# Side-chain replacements in a minibinder against an HD/PDEase domain-containing protein

The target was an HD/PDEase domain-containing protein from Eubacteriales.

Target sequence: MEMEQIMKQHRKMFQYVEEMLYSYDRRKGDKSKNKIEYDRYAHTLRVYQWMLRITRELKDDSLDVESLKIATIFHDVGYAVQGDEGHAKESAAICRDYLERRPYTPEQIDFICYLILEHPNKRLLHEKTTPLELVVLMEADMLDDTGAMGIVLDSWITSKEENPSFNEVCRHFEKYTYRHMKQMDFVTAPGKRFWHEKRTLVYEFLRQYRRDLGLMD

Starting binder: MLEEFVDLFYRYLKSGSTAEDFIREFRRRLRRNSSLSPETREYLLSLLRNLAGYFEYFFEYYGRGPSRRRVRRFLRRSMKRFERAARRYRRFS

Folding the sequences together gives this model.
Amino acid sequence: MEMEQIMKQHRKMFQYVEEMLYSYDRRKGDKSKNKIEYDRYAHTLRVYQWMLRITRELKDDSLDVESLKIATIFHDVGYAVQGDEGHAKESAAICRDYLERRPYTPEQIDFICYLILEHPNKRLLHEKTTPLELVVLMEADMLDDTGAMGIVLDSWITSKEENPSFNEVCRHFEKYTYRHMKQMDFVTAPGKRFWHEKRTLVYEFLRQYRRDLGLMD
Amino acid sequence: MLEEFVDLFYRYLKSGSTAEDFIREFRRRLRRNSSLSPETREYLLSLLRNLAGYFEYFFEYYGRGPSRRRVRRFLRRSMKRFERAARRYRRFS
Repeated sequence: MEMEQIMKQHRKMFQYVEEMLYSYDRRKGDKSKNKIEYDRYAHTLRVYQWMLRITRELKDDSLDVESLKIATIFHDVGYAVQGDEGHAKESAAICRDYLERRPYTPEQIDFICYLILEHPNKRLLHEKTTPLELVVLMEADMLDDTGAMGIVLDSWITSKEENPSFNEVCRHFEKYTYRHMKQMDFVTAPGKRFWHEKRTLVYEFLRQYRRDLGLMD
Repeated sequence: MLEEFVDLFYRYLKSGSTAEDFIREFRRRLRRNSSLSPETREYLLSLLRNLAGYFEYFFEYYGRGPSRRRVRRFLRRSMKRFERAARRYRRFS
């Protein structure tokens, strides 16, 4: 199923979030052509796809998929207002303002905004009573920057640092990506399976890359 | 057991306490209750941690805690996941 078909149900929400995120980037006034900003809208689209993949495999009729979809679309929109610190709070505020003008119940709005507010709190992932919607949102968010995407992103970021080298890319990947992936633990069966696939790729990449660099045989 | 948890939580909320103060006091009460099984104690602590985030949202946007109805609906979502795990365990026990 193509991304356009997936987005059709909530096209206006995606357009709103897209405009918010890209308008903020333009107003920063950063004219450096050598800076590469993390594309938060593209991240949102990838996380939405991971959320859908997890949801489809869970096949859980009690899952509030509509609330989960909306929470995922808006989960990072707060970067348009505030960076890493406080983005979830701003995302929830923007989402609430958007939904209040539309035929959503206050109860549904409160739940969606709660999901957004708490999505950075990964300590809740392993709690037995965490709502499944929050678990899926957190897992989808955690999957995006890993595996193949993680390798490409880390290499790209490192190449823009002051003293780039192939050894520096390897060291950065070992220090941040590999260590982070060893500490990650997933809860749902589909989340665990997707995570395993991503881990396998990253470990094999590092093994071959270390060999290429002469750091192992 | 759920209604007792909601009643205790709501009574404490009316005292004007912060979410952090409530969590601290409720955790202390759980430790003092020696009749609770370790499993039941862990379950209630898990509900408390999830509920704290929900309260944080309400205080941030409304300046007050959620109604009993909202708390009950939220806890019902949290309990769905736990009840499924417990059902599978019983089938194998």

Every structure and every effect on binding described here was computed, not measured.

## Round 1: Tyr43 to Leu, Tyr54 to Asp

Together, these replacements probably impaired binding severely. In the parent, here the starting design, Tyr43 and Tyr54 of helix 3 lay against the target's Thr129 and Tyr114, respectively. The variant could not be placed reliably, perhaps because a charged aspartate made a poor substitute for an aromatic packing partner.

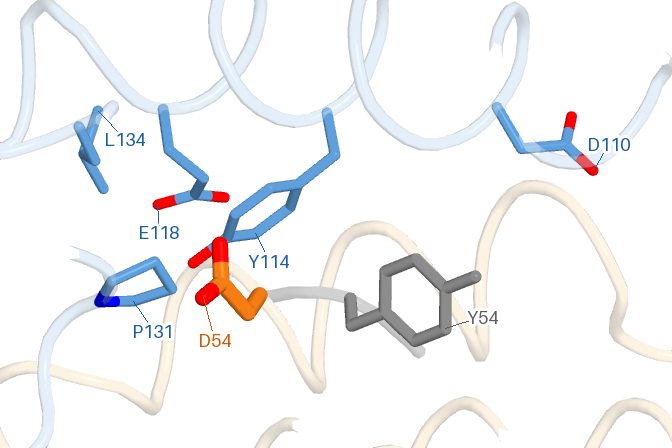
Tyr54 to Asp, overlaid on the parent's pose near target Tyr114 and Glu118, with the old side chain gray, the new one orange and target residues blue. Each close-up shows one of several predicted models, with close polar atoms joined by dashes; the description keeps to bonds found in a majority of the models.

## Round 2: Tyr61 to Asn, Phe74 to Ile, Arg81 to Ser

In the prediction, this trio seemed unfavorable to binding. The binder sat differently, losing Tyr61's packing against the target's Arg96 and Arg81's hydrogen bonds to the target backbone at Glu127 and Thr130. Position 74 traded the target's Tyr114 and Pro131 for Thr129. The smaller side chains may have lacked the necessary reach.

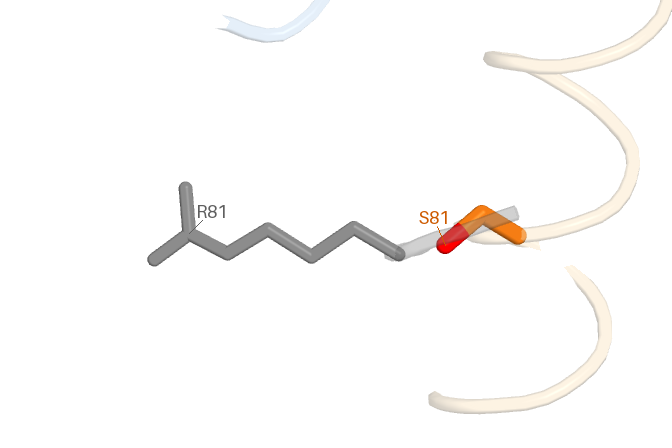
Arg81 to Ser, with the parent overlaid on the new pose and no target residue near enough to draw.

## Round 3: Ser46 to Val, Glu56 to Leu, Phe82 to Trp

Following these replacements, the binder was expected to bind far less tightly, and no dependable pose emerged. Valine lacked the hydroxyl through which Ser46 had hydrogen-bonded to the target's Glu127 and Thr129, while tryptophan added bulk where Phe82 had grazed the same loop. Either could have outweighed removing Glu56's charge from beside the target's Glu118.

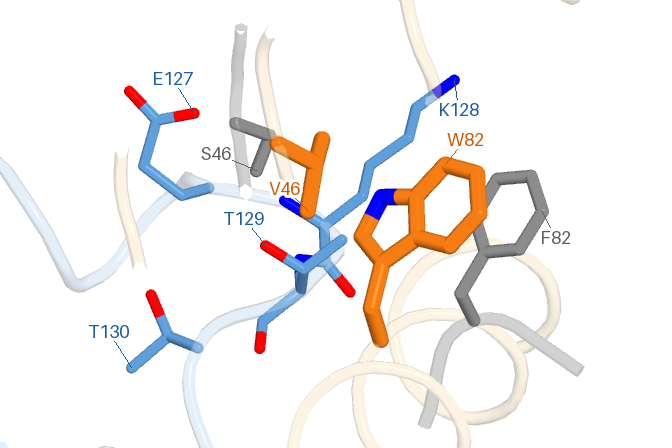
Ser46 to Val and Phe82 to Trp, overlaid on the parent's pose beside target Glu127 through Thr130.

## Round 4: Thr18 to Ser, Ser78 to Gln

After this pair, the predicted hold was much looser than the parent's, with no clear docking position. Thr18, in a binder loop, had made no lasting contact. Suspicion therefore fell on Ser78 of helix 4, whose hydrogen bond to the backbone of the target's Thr129 may have left little room for glutamine.

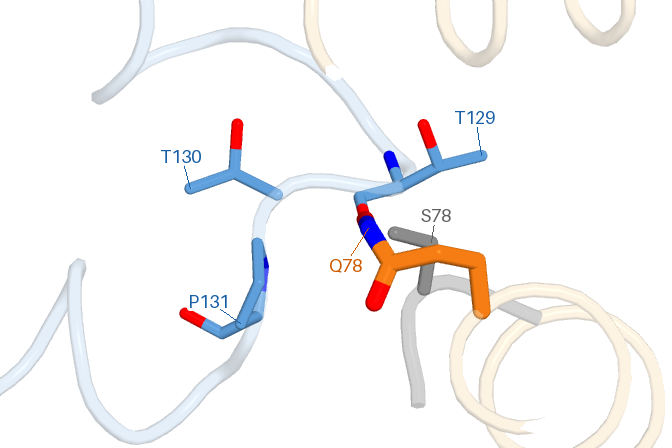
Ser78 to Gln beside target Thr129, Thr130 and Pro131.

## Round 5: Tyr62 to Arg, Arg70 to Trp

These replacements probably weakened binding greatly, leaving the pose unresolved. Both original residues had engaged the target's Asp110, Tyr62 through a hydrogen bond and Arg70 through a salt bridge. Disturbing both partners of that carboxylate was a plausible cause.

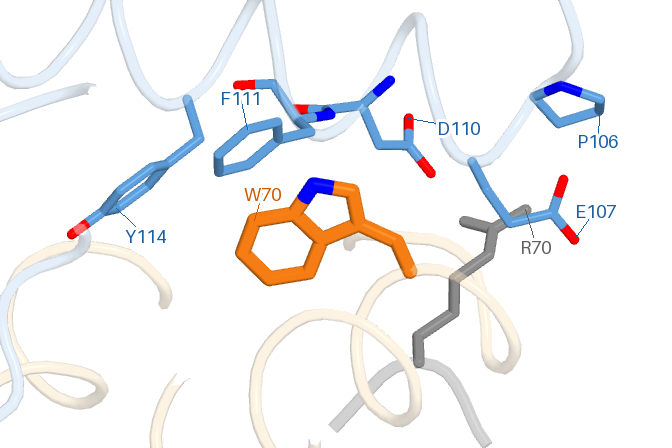
Arg70 to Trp near target Pro106, Glu107 and Asp110.

## Round 6: Tyr57 to Phe, Phe82 to His

Modelled in the parent, this pair appeared unfavorable to binding. Phe57 still rested against the target's Asp110, Cys113 and Leu117 but lost the hydrogen bond to Asp110. His82 gained hydrogen bonds to the target backbone at Lys128 and Thr129. This mix of gains and losses did not explain the decline.

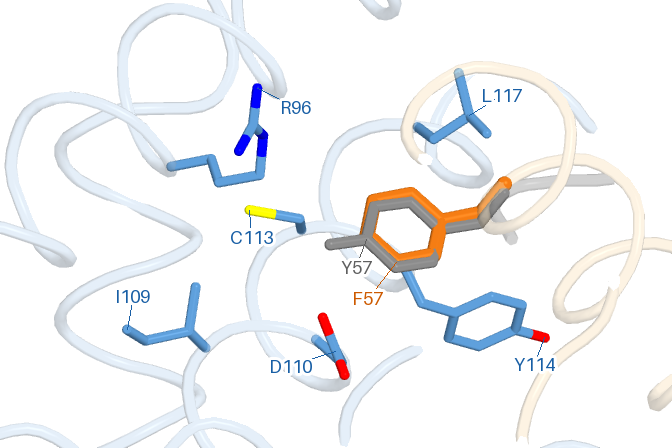
Tyr57 to Phe beside target Asp110, Cys113 and Leu117.

## Round 7: Leu47 to Ser, Tyr57 to Met

Following these replacements, the binder was predicted to bind more tightly, and it became the parent. Ser47 stayed against the target's Thr129, though without Leu47's backbone hydrogen bond. Met57 gave up the hydrogen bond to the target's Asp110 but kept the tyrosine's packing partners and added the target's Tyr114.

The pose shifted: Asn50 gained a hydrogen bond to that same tyrosine, Arg81 met the target's Phe111, and Glu56 left the like-charged target Glu118, while Phe58 and Glu60 lost some packing. Flexible methionine may have let helix 3 settle better, although its effect was not separated from the serine's.

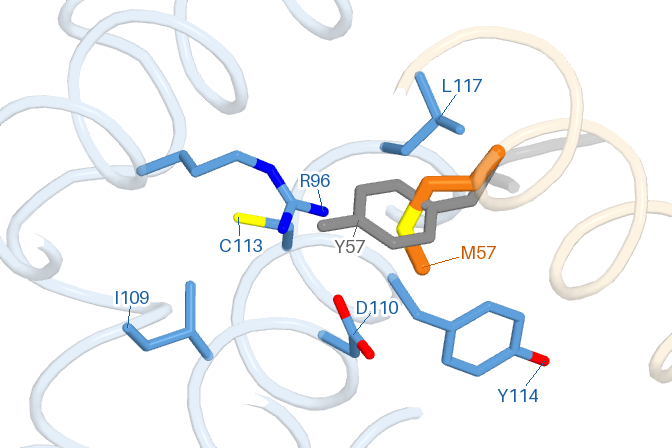
Tyr57 to Met among target Asp110, Cys113, Tyr114 and Leu117.

## Round 8: Ser47 to Arg, Arg81 to Glu

After these replacements, the computed grip was far looser than the new parent's, and placement was uncertain. Arg81 had formed a salt bridge with the target's Asp64, so glutamate likely turned attraction into repulsion. Arg47 may also have crowded the target's Thr129.

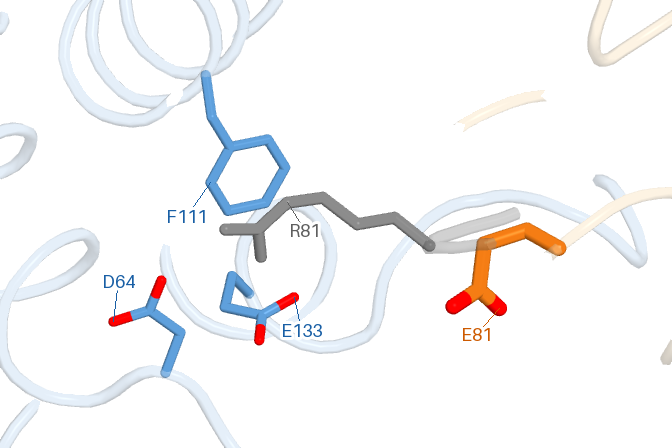
Arg81 to Glu, overlaid on the parent's pose near target Asp64, Phe111 and Glu133.

## Round 9: Met57 to Asn, Arg70 to Met, Arg73 to Tyr

This combination probably impaired binding badly, and it gave no trustworthy complex. Neutral side chains could not preserve the arginines' salt bridges to the target's Glu107 and Asp110. Short, polar Asn57 also seemed ill suited to the target's Cys113 and Leu117.

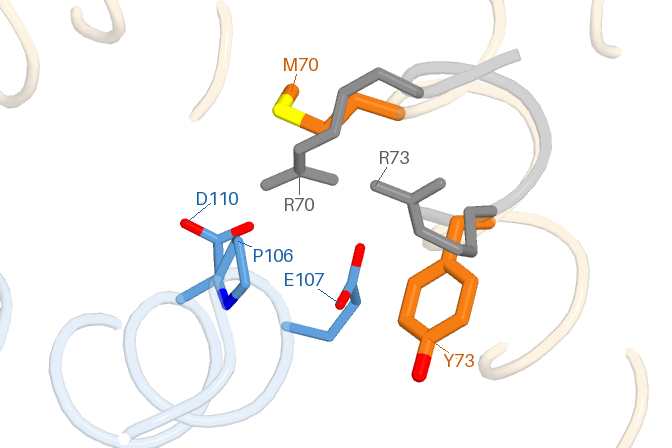
Arg73 to Tyr and Arg70 to Met, overlaid on the parent's pose near target Pro106, Glu107 and Asp110.

## Round 10: Phe74 to Ile, Ala85 to Leu

As modelled, this pair seemed strongly unfavorable to binding, with no settled pose. Phe74 had only brushed the target's Asp110, whereas Ala85 had sat against the target's Thr129. Leucine may have been too large there, or branched Ile74 may have suited helix 4 poorly.

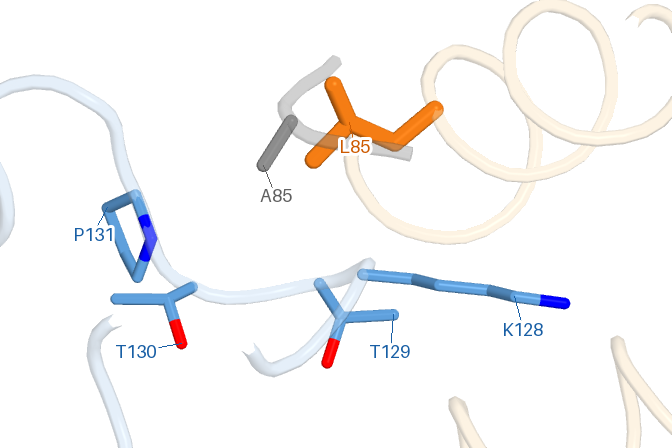
Ala85 to Leu, overlaid on the parent's pose beside target Lys128 through Pro131.

## Round 11: Tyr61 to Phe, Arg70 to Lys

Following these replacements, the binder was expected to bind less tightly. Phe61 exchanged a hydrogen bond to the target's Glu100 for packing against its Ala92 and Ala93. Lys70 kept the salt bridge to the target's Asp110 but lost its Glu107 and Pro106. The pose also shifted, returning Glu56 to the target's Glu118. Lysine may have bridged the acids less well than arginine's broad guanidinium, though neither replacement was tested alone.

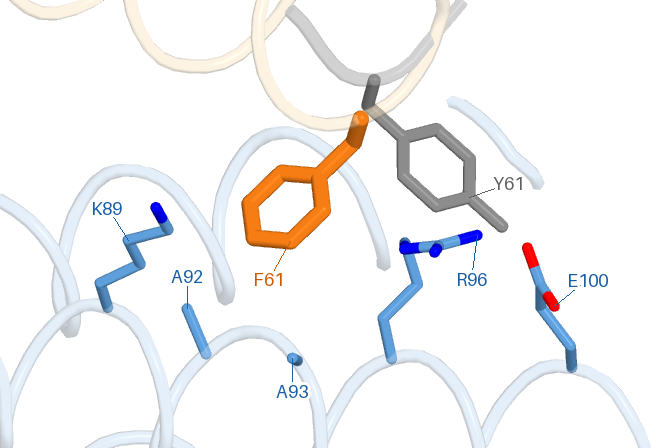
Tyr61 to Phe near target Ala92, Ala93, Arg96 and Glu100.

## Round 12: Arg49 to Val, Arg70 to Tyr

After this pair, the binder was predicted to hold on much more loosely, and it found no convincing position. Arg49 had paired with the target's Glu127, and Arg70 with the target's Glu107 and Asp110. Removing salt bridges at separate sites likely cost too much.

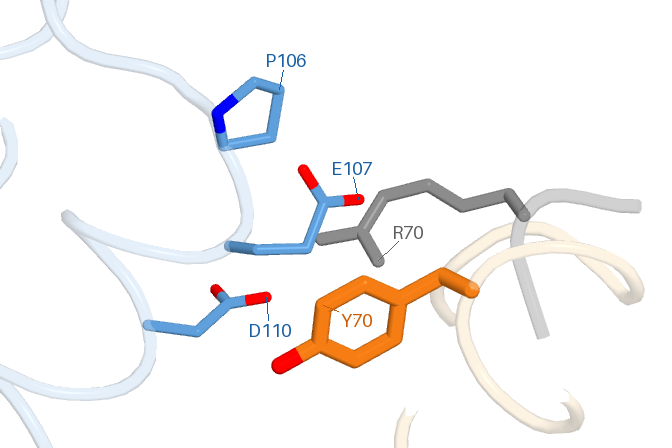
Arg70 to Tyr, overlaid on the parent's pose near target Pro106, Glu107 and Asp110.

## Round 13: Tyr62 to Asp, Arg70 to Leu, Phe74 to Arg

These replacements probably damaged binding severely, leaving no reliable pose. Tyr62 had hydrogen-bonded to the target's Arg96 and Asp110. Asp62 presumably brought a negative charge near that acid just as Leu70 removed a positive one, and Arg74 apparently could not compensate.

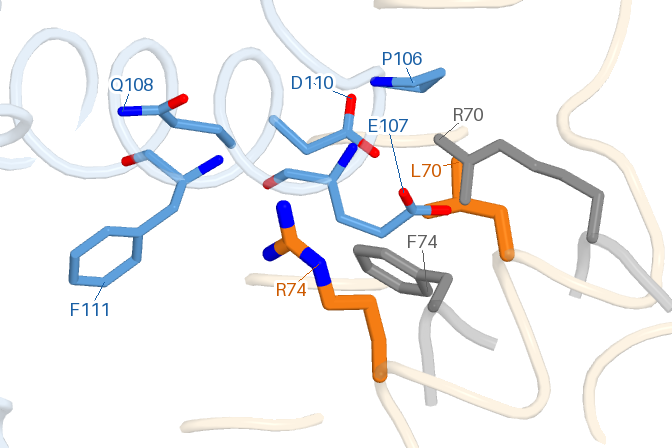
Phe74 to Arg and Arg70 to Leu, overlaid on the parent's pose near target Glu107, Asp110 and Phe111.

## Round 14: Glu56 to Gln, Arg77 to Asn, Phe82 to Met

Placed in the parent, this trio seemed favorable to predicted binding and was carried forward. The contacts offered little explanation. Gln56, like the glutamate, had no steady partner, and Asn77 stayed against the target's Glu107. Met82 kept the target's Thr129 and Pro131 but lost its Tyr114. Removing a negative charge facing an acidic surface may have helped.

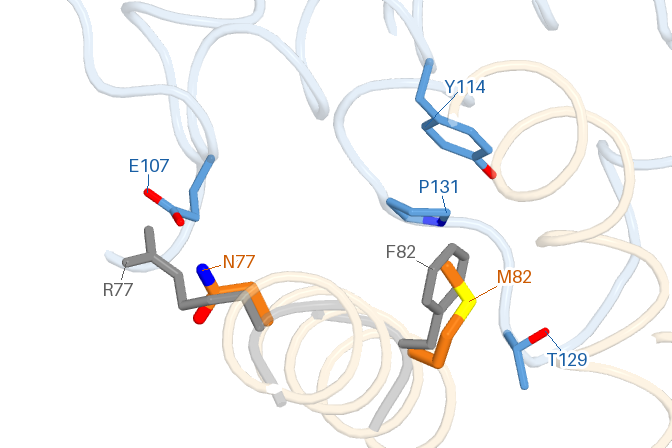
Phe82 to Met and Arg77 to Asn with target Glu107, Tyr114, Thr129 and Pro131.

## Round 15: Asn50 to Asp, Phe74 to Met

Following these replacements, computed binding was far weaker and the pose doubtful. Asn50 had hydrogen-bonded to the target's Tyr114, Thr129 and Thr130, and aspartate, charged and lacking a side-chain donor, likely disrupted that network. Losing Phe74's ring against the target's Asp110 may have contributed.

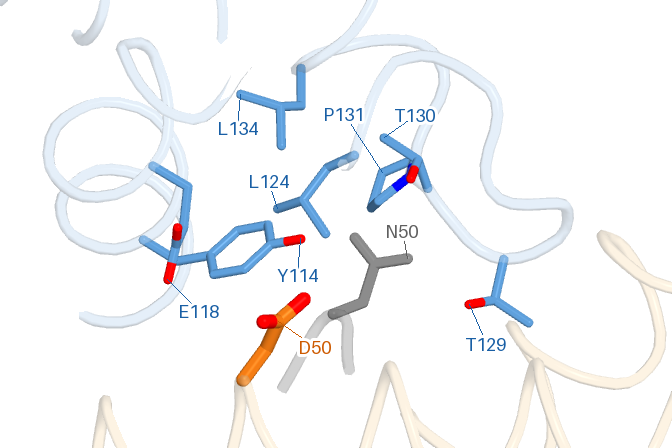
Asn50 to Asp, overlaid on the parent's pose near target Tyr114, Thr129 and Thr130.

## Round 16: Glu42 to Asp, Tyr61 to Phe

After this pair, the predicted hold was tighter than the parent's, and both were kept. Glu42 had skimmed the target's Lys128, while Asp42 made no persistent contact. Phe61 gave up the hydrogen bond to the target's Glu100, stayed against its Arg96 and reached its Ala92, Ala93 and Cys113, a nonpolar patch that plausibly suited the bare ring. Arg70 regained packing against the target's Pro106 but lost the salt bridge to its Glu107. Since round 11 also contained Phe61, Lys70 looked the likelier liability there, although the backgrounds differed.

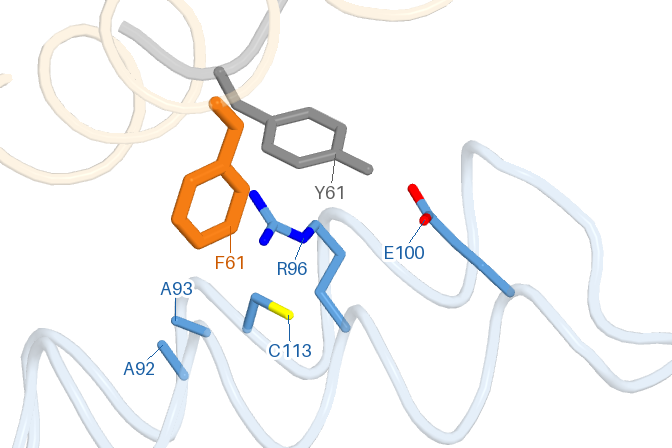
Tyr61 to Phe among target Ala92, Ala93, Arg96, Glu100 and Cys113.

## The resulting design and the target's preferences

Round 16 gave the best design, predicted to bind far better than the start. It carried Glu42 to Asp, Leu47 to Ser, Glu56 to Gln, Tyr57 to Met, Tyr61 to Phe, Arg77 to Asn and Phe82 to Met.

Final binder: MLEEFVDLFYRYLKSGSTAEDFIREFRRRLRRNSSLSPETRDYLLSSLRNLAGYFQMFFEFYGRGPSRRRVRRFLRNSMKRMERAARRYRRFS

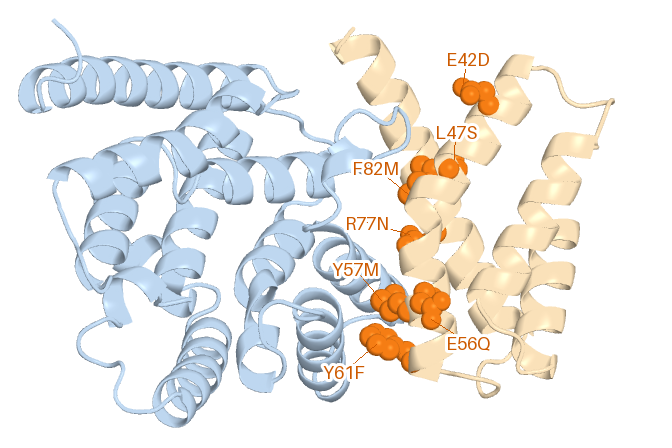
The final complex, with the target pale blue, the binder pale orange and side chains that differ from the start as orange spheres.

Because replacements always came in groups, preferences at single positions remained inferences. On binder helix 3, the predictions favored flexible, nonpolar Met57 and aromatic Phe61 around the target's Cys113, with Tyr54 against the target's Phe111 and Tyr114. At the target's Thr129 loop, they favored a neutral amide at binder position 50 and small side chains at 47, 78 and 85.

They also favored arginines at binder positions 49, 70, 73 and 81, facing the target's Glu127, Asp110, Glu107 and Asp64, respectively, with the binder's Tyr62 sharing Asp110. They disfavored designs that added bulk against the loop, put acids at binder positions 50, 54, 62 or 81, or replaced Arg70, even with lysine.